Q: What surface of the target, a DUF1071 domain-containing protein, does this minibinder cover?

Target: MSKSKSVFETLNSINVNDKVEKKNNLTYLSWAWAWAEVKKNYPTATYTIYENVDGMFYHTDNRSAWVKTGVTIEGIEHIEYLPIMDFRNNSILMDKLSSVDVNKTIQRSLTKAIARHGLGLYVYAGEDLPSTGMSAVASKPVPKKPVKTKANPKPSLVETHINLEIGDDNWEKVMKYVIANKSKGLKAIGEQLSTKYKMSTVVKKEIAKSI

Starting binder: GGLSEEEELEEGKAFKASLIQRLDDLLKQYKDNKDIVSALKMSKRAAKKIGPSKIDPNTQLYLDIYFEEIEEEKGNERKVLNALLDMLMYMIDI

In silico complex, binder last:
């Protein structure tokens, strides 16, 4: 057997310059092309669009929303959380949220999850590509409002989530989140916290007391 | 209560310099892993593009968390790469 290349090495080496699309001076990679390229290299690859407790593809704090998606290649899942935003990178309020907004955000979230696997990552990082003439592949044009960046704090502590203990540095922050969002219910809060924290039964019960 | 806007800007400038130095230290530490080096070079470019005014206290907290995970995963380069990719994707969106 030949020595296998990592998924990251294989996908990161693919030149995607001629597949880059531009819209409103933003540079991005199409979900359809990115997924096809993944499946060509890794036919068993899958994706997941995580649902909230009500079976919807968005997750919400009752003011704004985000999606959670994952792409699994060769047994490794990369998860991407992406706020649902308008073209100015402002959160779309829940009373204005449409299924079109959710679907577009899902596709972008899945494509960014694929970028975590290596495919087209340099496009998102705004890397200047030597000899390609990619002057239009710029850093993400971000309107300069000090808006909440991409909704939740999103450290993805792969395999070793932060161990949450009552009274540790993170406990106060978690309890502030729980109290502010208690109307969402225990399941929704627990799902979101579980994306960042490893929680014992004791910790889960203590959080539940505040809901 | 928070820092004044002037104090937050100075904290952001200091943090940005530390961020770039920490990435340079990781480049030395992982020089023999081409995937980690590639991700670190992208991270350094992303970090240089972040204006200091966008490195507010919450951003500093999250970047510190990513660096802590990278350090905790020392000895498992697949996990180091994953933690680094998480930080890179976060920085891209700042």
């Amino acid at each position: 057997m030949s020595k296998s290349k990592s998924v990251f090495e294989t996908l990161n080496s693919i030149n995607v310059n001629d597949k880059v699309e531009k819209k409103n001076n933003l540079t991005y990679l199409s979900w359809a092309w990115a997924w096809a390229e993944v499946k060509k290299n890794y036919p068993t690859a899958t994706y997941t669009i995580y649902e909230n407790v009500d079976g919807m593809f968005y997750h919400t704090d009752n003011r704004s929303a985000w999606v959670k998606t994952g792409v699994t290649i060769e047994g490794i899942e990369h998860i991407e959380y992406l706020p649902i935003m308008d073209f100015r990178n402002n959160s779309i309020l829940m009373d204005k949220l449409s299924s079109v907004d959710v679907n577009k955000t899902i596709q972008r979230s899945l494509t960014k999850a694929i970028a975590r696997h290596g495919l087209g990552l340099y496009v998102y990082a705004g890397e200047d590509l030597p000899s390609t003439g990619m002057s239009a592949v710029a850093s993400k044009p971000v309107p300069k409002k000090p808006v909440k960046t991409k909704a939740n704090p999103k450290p993805s502590l792969v395999e070793t989530h932060i161990n949450l203990e009552i009274g540790d540095d993170n406990w106060e922050k978690v309890m502030k989140y729980v109290i502010a969002n208690k109307s969402k219910g225990l399941k929704a809060i627990g799902e979101q916290l579980s994306t960042k924290y490893k929680m014992s039964t004791v910790v889960k019960k203590e959080i539940a007391k505040s809901i | 209560g928070g820092l004044s806007e002037e104090e937050e800007l100075e904290e952001g400038k200091a943090f940005k310099a530390s961020l770039i130095q920490r990435l340079d230290d990781l480049l030395k530490q992982y020089k023999d892993n081409k995937d980690i080096v590639s991700a670190l070079k992208m991270s350094k470019r992303a970090a240089k593009k972040i204006g200091p005014s966008k490195i507010d206290p919450n951003t500093q907290l999250y970047l510190d968390i990513y660096f802590e995970e990278i350090e905790e995963e020392k000895g498992n380069e697949r996990k180091v790469l994953n933690a680094l990719l998480d930080m890179l994707m976060y920085m891209i969106d700042i």

A: Mainly a hydrophobic patch formed by target Phe8, Leu121, Tyr122, Tyr124 and Ala125, bordered by Lys112 and Arg116. The binder's second and fourth helices lie against it. All structures and outcomes here come from comparing computed models, not from measurements.

Q: Say we change the binder's aspartate 35 to isoleucine. Gain, loss, or no real change in binding?

A: A predicted loss. Asp35, in helix 2, hydrogen-bonds to target Ser6 and touches Phe8 and Glu9. The mutant has no reliable docking position, so that bond may outweigh any repulsion from target Glu9.

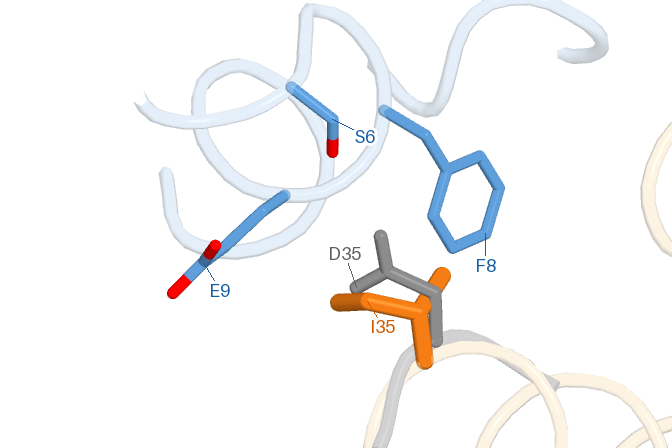
Aspartate 35 to isoleucine, old side chain gray and new orange, with target Ser6, Phe8 and Glu9 in blue. Only one of the repeated predictions is pictured each time, with dashes for its possible hydrogen bonds; the description keeps to bonds found in a majority of the models.

Q: After leucine 85 to phenylalanine, does the binder bind more or less avidly?

A: Less avidly, the predictions suggest. Leu85, in helix 4, rests against target Phe8. With phenylalanine no convincing complex emerges, perhaps because the ring is too bulky.

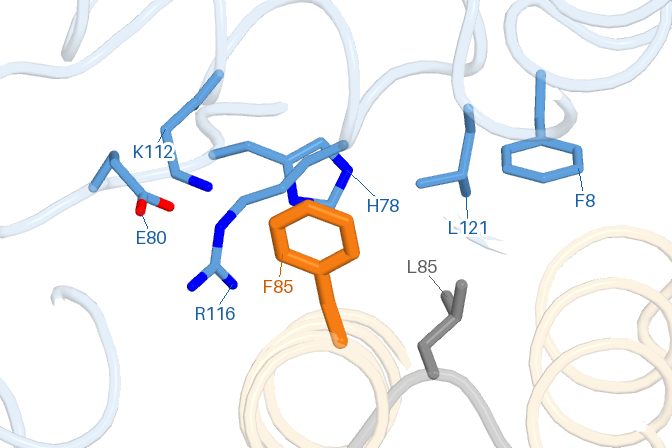
Leucine 85 to phenylalanine, with target Phe8, Arg116 and Leu121.

Q: What does lysine 79 to tryptophan do to the strength of the complex?

A: It is predicted to weaken it, leaving the binder's placement uncertain. Lys79, in helix 4, has no consistent target partner, so contacts don't explain this.

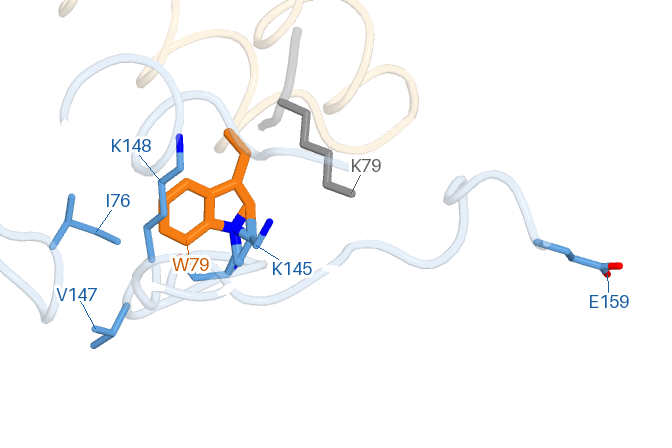
Lysine 79 to tryptophan, with target Ile76, Lys145 and Val147.

Q: Combine aspartate 35 to glutamine, leucine 81 to tyrosine and leucine 85 to isoleucine. Which binds more tightly, mutant or parent sequence?

A: The parent sequence, still the starting binder, is expected to. All three original residues touch target Phe8, and the mutant cannot be placed reliably. No single replacement can be blamed.

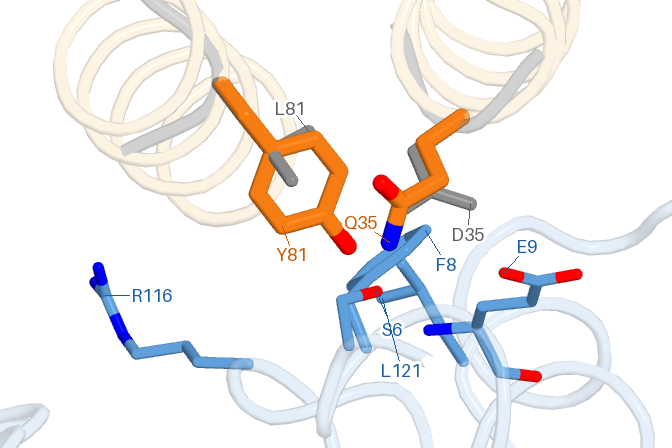
Aspartate 35 to glutamine and leucine 81 to tyrosine, with target Ser6, Phe8 and Glu9.

Q: Is leucine 85 to isoleucine alone a tighter or a looser binder?

A: Far tighter, by prediction, and it becomes the parent sequence. The binder shifts, and Ile85 keeps the contact with target Phe8 while adding Arg116. Branching near the backbone may fit this spot better. The triple mutant's trouble therefore probably involves its other replacements.

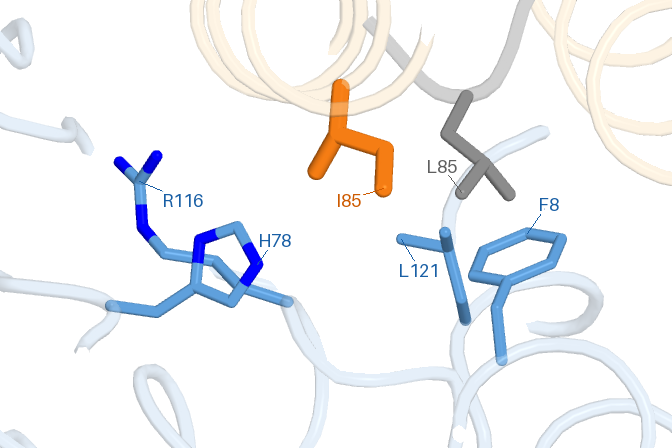
Leucine 85 to isoleucine, with target Phe8 and Arg116.

Q: Say we introduce leucine 61 to alanine. Gain, loss, or no real change?

A: A computed gain, and it is carried forward. Leu61, in helix 3, has no lasting contact, whereas Ala61 nestles against target Leu186 and Lys187. Binder Asn58 now meets target Gly185 and hydrogen-bonds to the Lys187 backbone, and binder Glu68 forms a salt bridge with target Lys204. A smaller side chain may let this helix settle closer, though binder Lys34 and Asn82 lose their packing on target Glu9 and His78.

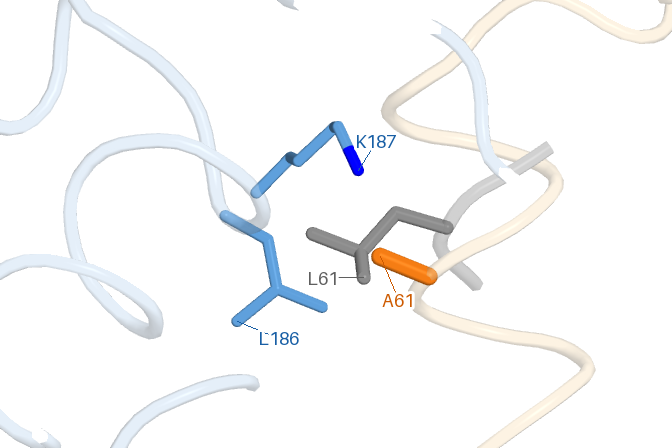
Leucine 61 to alanine, with target Leu186 and Lys187.

Q: After lysine 48 to glutamate, is binding more or less avid?

A: Apparently neither; modelled binding looks unchanged, so the parent sequence stays. Neither residue engages the target from this helix 2 position, although a shift packs binder Glu68 against target Lys204.

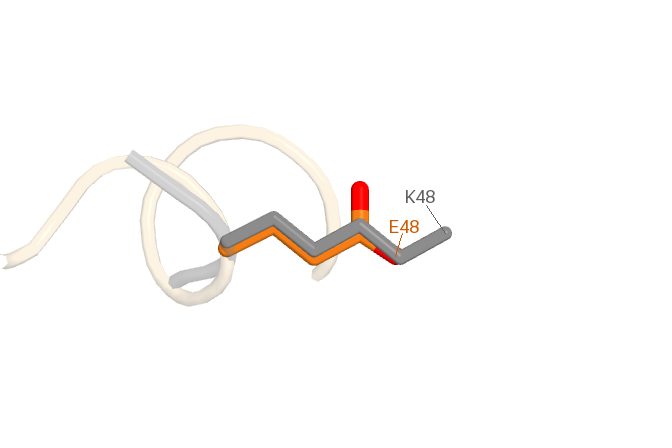
Lysine 48 to glutamate, with no target residue near enough to draw.

Q: What does tyrosine 66 to asparagine do to the complex's strength?

A: Nothing notable is predicted, so it isn't kept. Tyr66, in helix 3, has no regular partner, while Asn66 hydrogen-bonds to target Lys205. Binder Lys34 and Glu72 also reach target Glu9 and Thr201. The new bond may merely replace bonds to water.

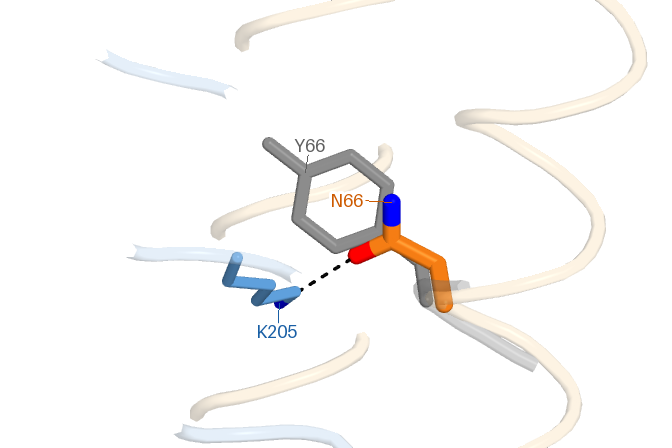
Tyrosine 66 to asparagine, with target Lys205.

Q: Compare lysine 28 to valine with the parent sequence: which binds more tightly?

A: Neither; the models look equivalent, and lysine stays. This helix 1 position makes no sustained contact either way. Binder Lys34 and Glu72 again pick up target Glu9 and Thr201, without evident benefit.

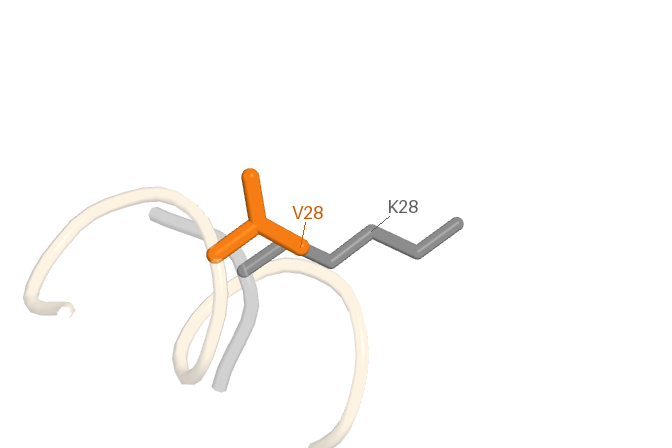
Lysine 28 to valine, with no target residue near enough to draw.

Q: Is the isoleucine 85 to proline mutant tighter or looser?

A: Far looser, as modelled. Ile85 sits against target Phe8 and Arg116, but proline yields no dependable complex. Lacking a backbone amide hydrogen, it probably distorts helix 4.

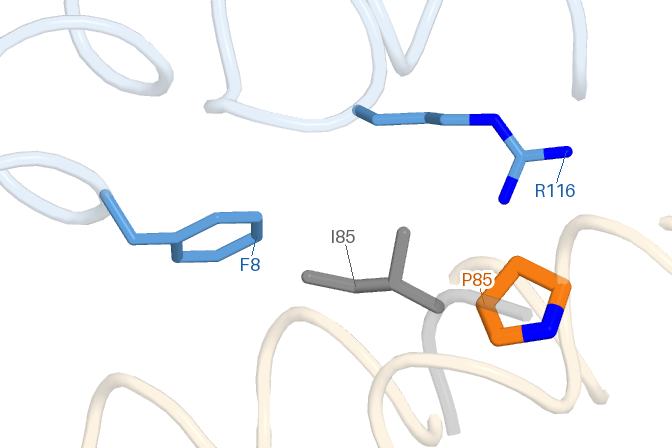
Isoleucine 85 to proline, with target Phe8 and Arg116.

Q: Say we change asparagine 82 to glutamate. Gain, loss, or no real change?

A: No real change is predicted, and asparagine remains. Asn82, in helix 4, grazes target His78, and glutamate only brushes that residue and Ile76, probably too lightly to matter. Binder Glu72 also meets target Thr201.

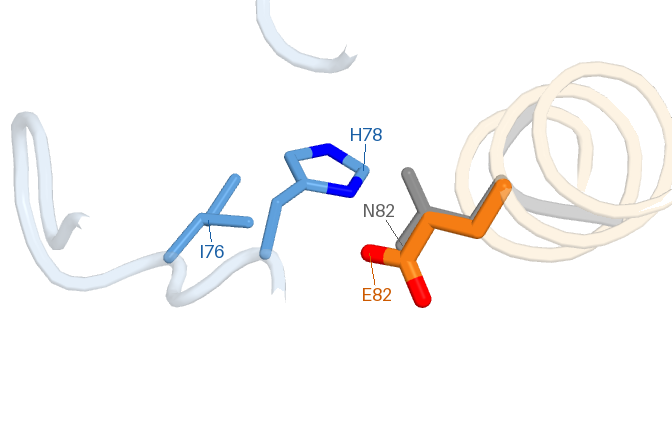
Asparagine 82 to glutamate, with target Ile76 and His78.

Q: After leucine 88 to glutamine, does it bind more or less avidly?

A: Much less avidly, by prediction. Leu88, in helix 4, presses on target Leu121, and the mutant finds no trustworthy placement. Burying a polar amide against that hydrophobic side chain is probably costly.

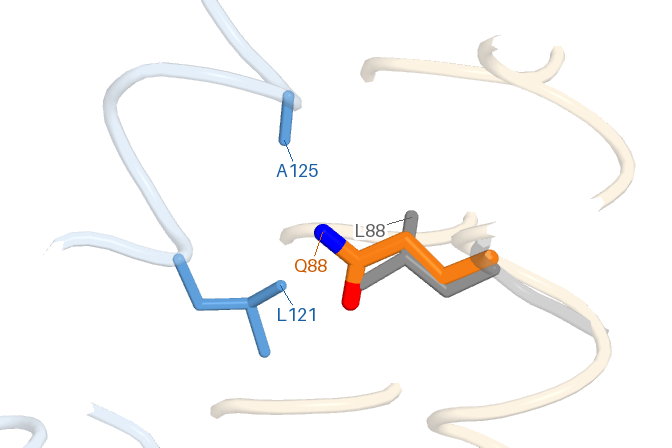
Leucine 88 to glutamine, with target Leu121 and Ala125.

Q: What do alanine 46 to valine, lysine 48 to glutamate and lysine 74 to alanine together do to the complex?

A: They strengthen it in the model, and all three join the parent sequence. In helix 2, Ala46 only skims target Ala125, while the larger valine packs against it. Binder Arg78 also regains contact with target Ile76. Binder positions 48 and 74, the latter in a loop, have no stable contacts before or after. Valine is a plausible contributor, but no mutant isolates it.

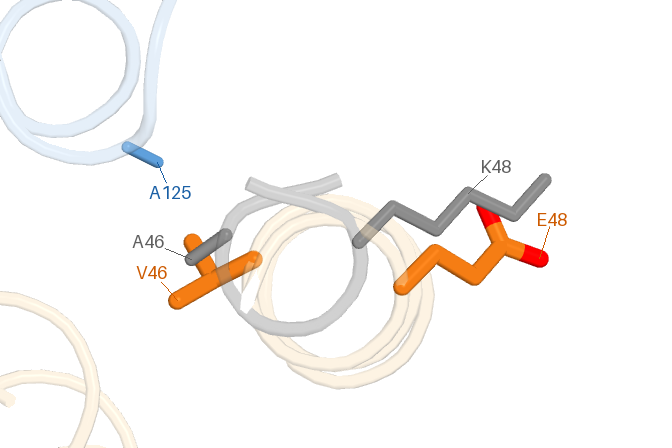
Alanine 46 to valine and lysine 48 to glutamate, with target Ala125.

Q: Take glycine 2 to proline, glutamate 71 to aspartate and arginine 78 to glutamine. Does mutant or parent sequence bind more tightly?

A: Neither, by prediction, so none is retained. Binder positions 2 and 71 stay off the interface. In helix 4, Gln78 leans on target Ile76 as arginine does, suggesting that this contact needs no charge.

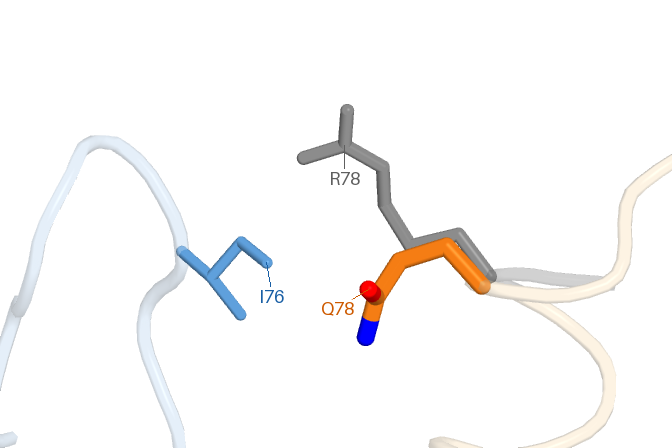
Arginine 78 to glutamine, with target Ile76.

Q: Is the isoleucine 85 to valine mutant tighter or looser?

A: Neither; expected affinity roughly matches the parent sequence, which stays. Valine loses target Phe8 but keeps Arg116. It also branches at the beta carbon, supporting the idea that shape matters here.

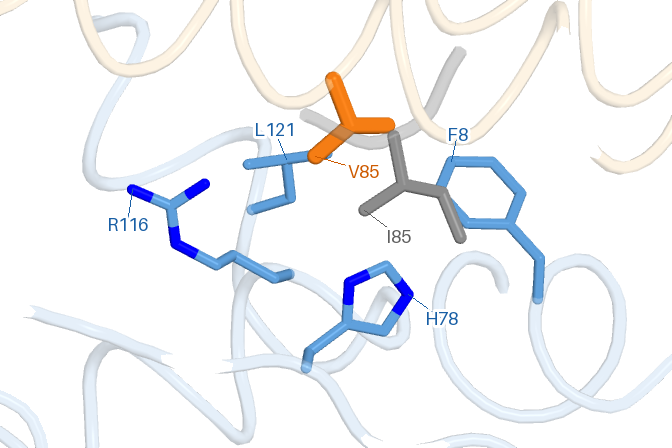
Isoleucine 85 to valine, with target Phe8 and Arg116.

Q: Say we combine serine 38 to threonine, glutamate 71 to aspartate and leucine 84 to valine. Gain, loss, or no real change?

A: No real computed change, so they are dropped. In helix 2, position 38 trades a hydrogen bond to target Asn12 for packing on Phe8, possibly an even exchange. Binder Asp35 loses its packing on target Glu9, and binder positions 71 and 84 remain without firm contacts.

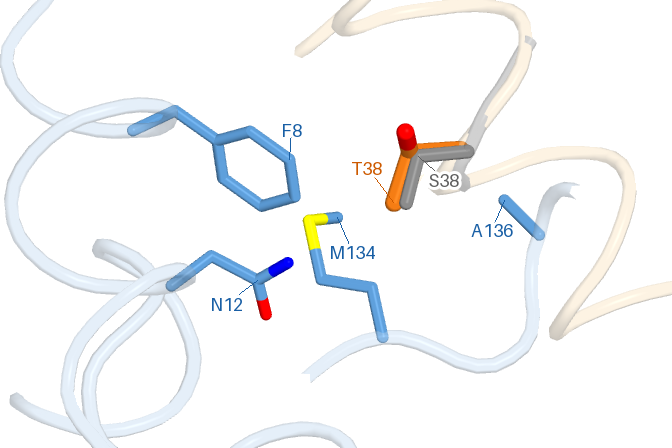
Serine 38 to threonine, with target Phe8 and Asn12.

Q: After asparagine 82 to glutamine, is binding more or less avid?

A: Neither, as modelled, and asparagine stays. Asn82 touches target His78 in this parent sequence. The longer glutamine keeps that contact and hydrogen-bonds to the target's Glu77 backbone, but binder Asp35 loses its packing on target Glu9, perhaps offsetting it.

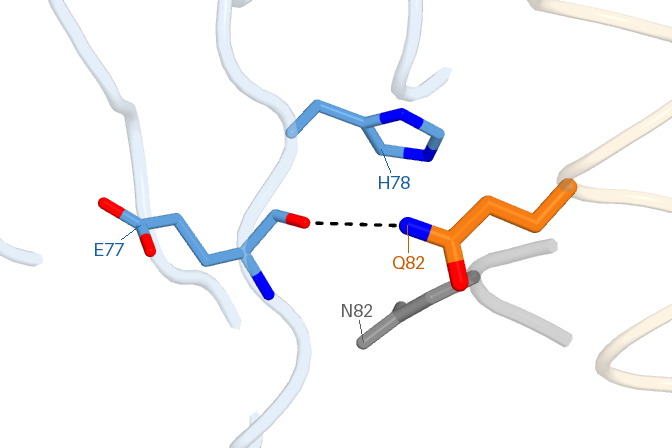
Asparagine 82 to glutamine, with target Glu77 and His78.

Q: Which design comes out best overall?

A: The one carrying alanine 46 to valine, lysine 48 to glutamate, leucine 61 to alanine, lysine 74 to alanine and leucine 85 to isoleucine. Its interface is confidently modelled, and its predicted binding is far better than the starting binder's.

Final binder: GGLSEEEELEEGKAFKASLIQRLDDLLKQYKDNKDIVSALKMSKRVAEKIGPSKIDPNTQAYLDIYFEEIEEEAGNERKVLNALIDMLMYMIDI

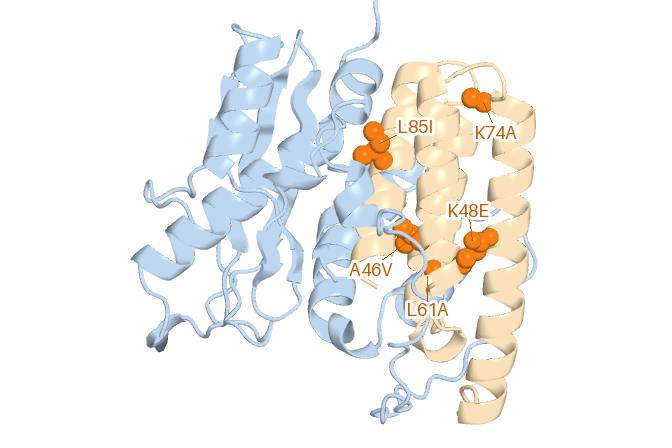
The whole final complex, target pale blue and binder pale orange, with side chains that differ from the start as orange spheres.

Q: So what does this target want from a binder?

A: The predictions favor a hydrophobic center: binder Met42, Val46, Leu81, Leu88 and Ile92 covering the patch around target Phe8, Leu121 and Ala125, with binder Met89 and a beta-branched isoleucine or valine at 85 against target Arg116.

Around it, the favored design keeps polar partners. Binder Asp35 and Ser38 hydrogen-bond to target Ser6 and Asn12, while binder Asp86 and Asp93 pair with target Arg116 and Lys112. On helix 3, a small residue at 61 suits target Leu186 and Lys187, and binder Glu68 and Glu69 pair with target Lys204 and Lys205.

In the binder, the predictions disfavor proline or phenylalanine at 85, glutamine at 88, isoleucine at 35 and tryptophan at 79, and they show little reward for extra hydrogen bonds from 66 or 82.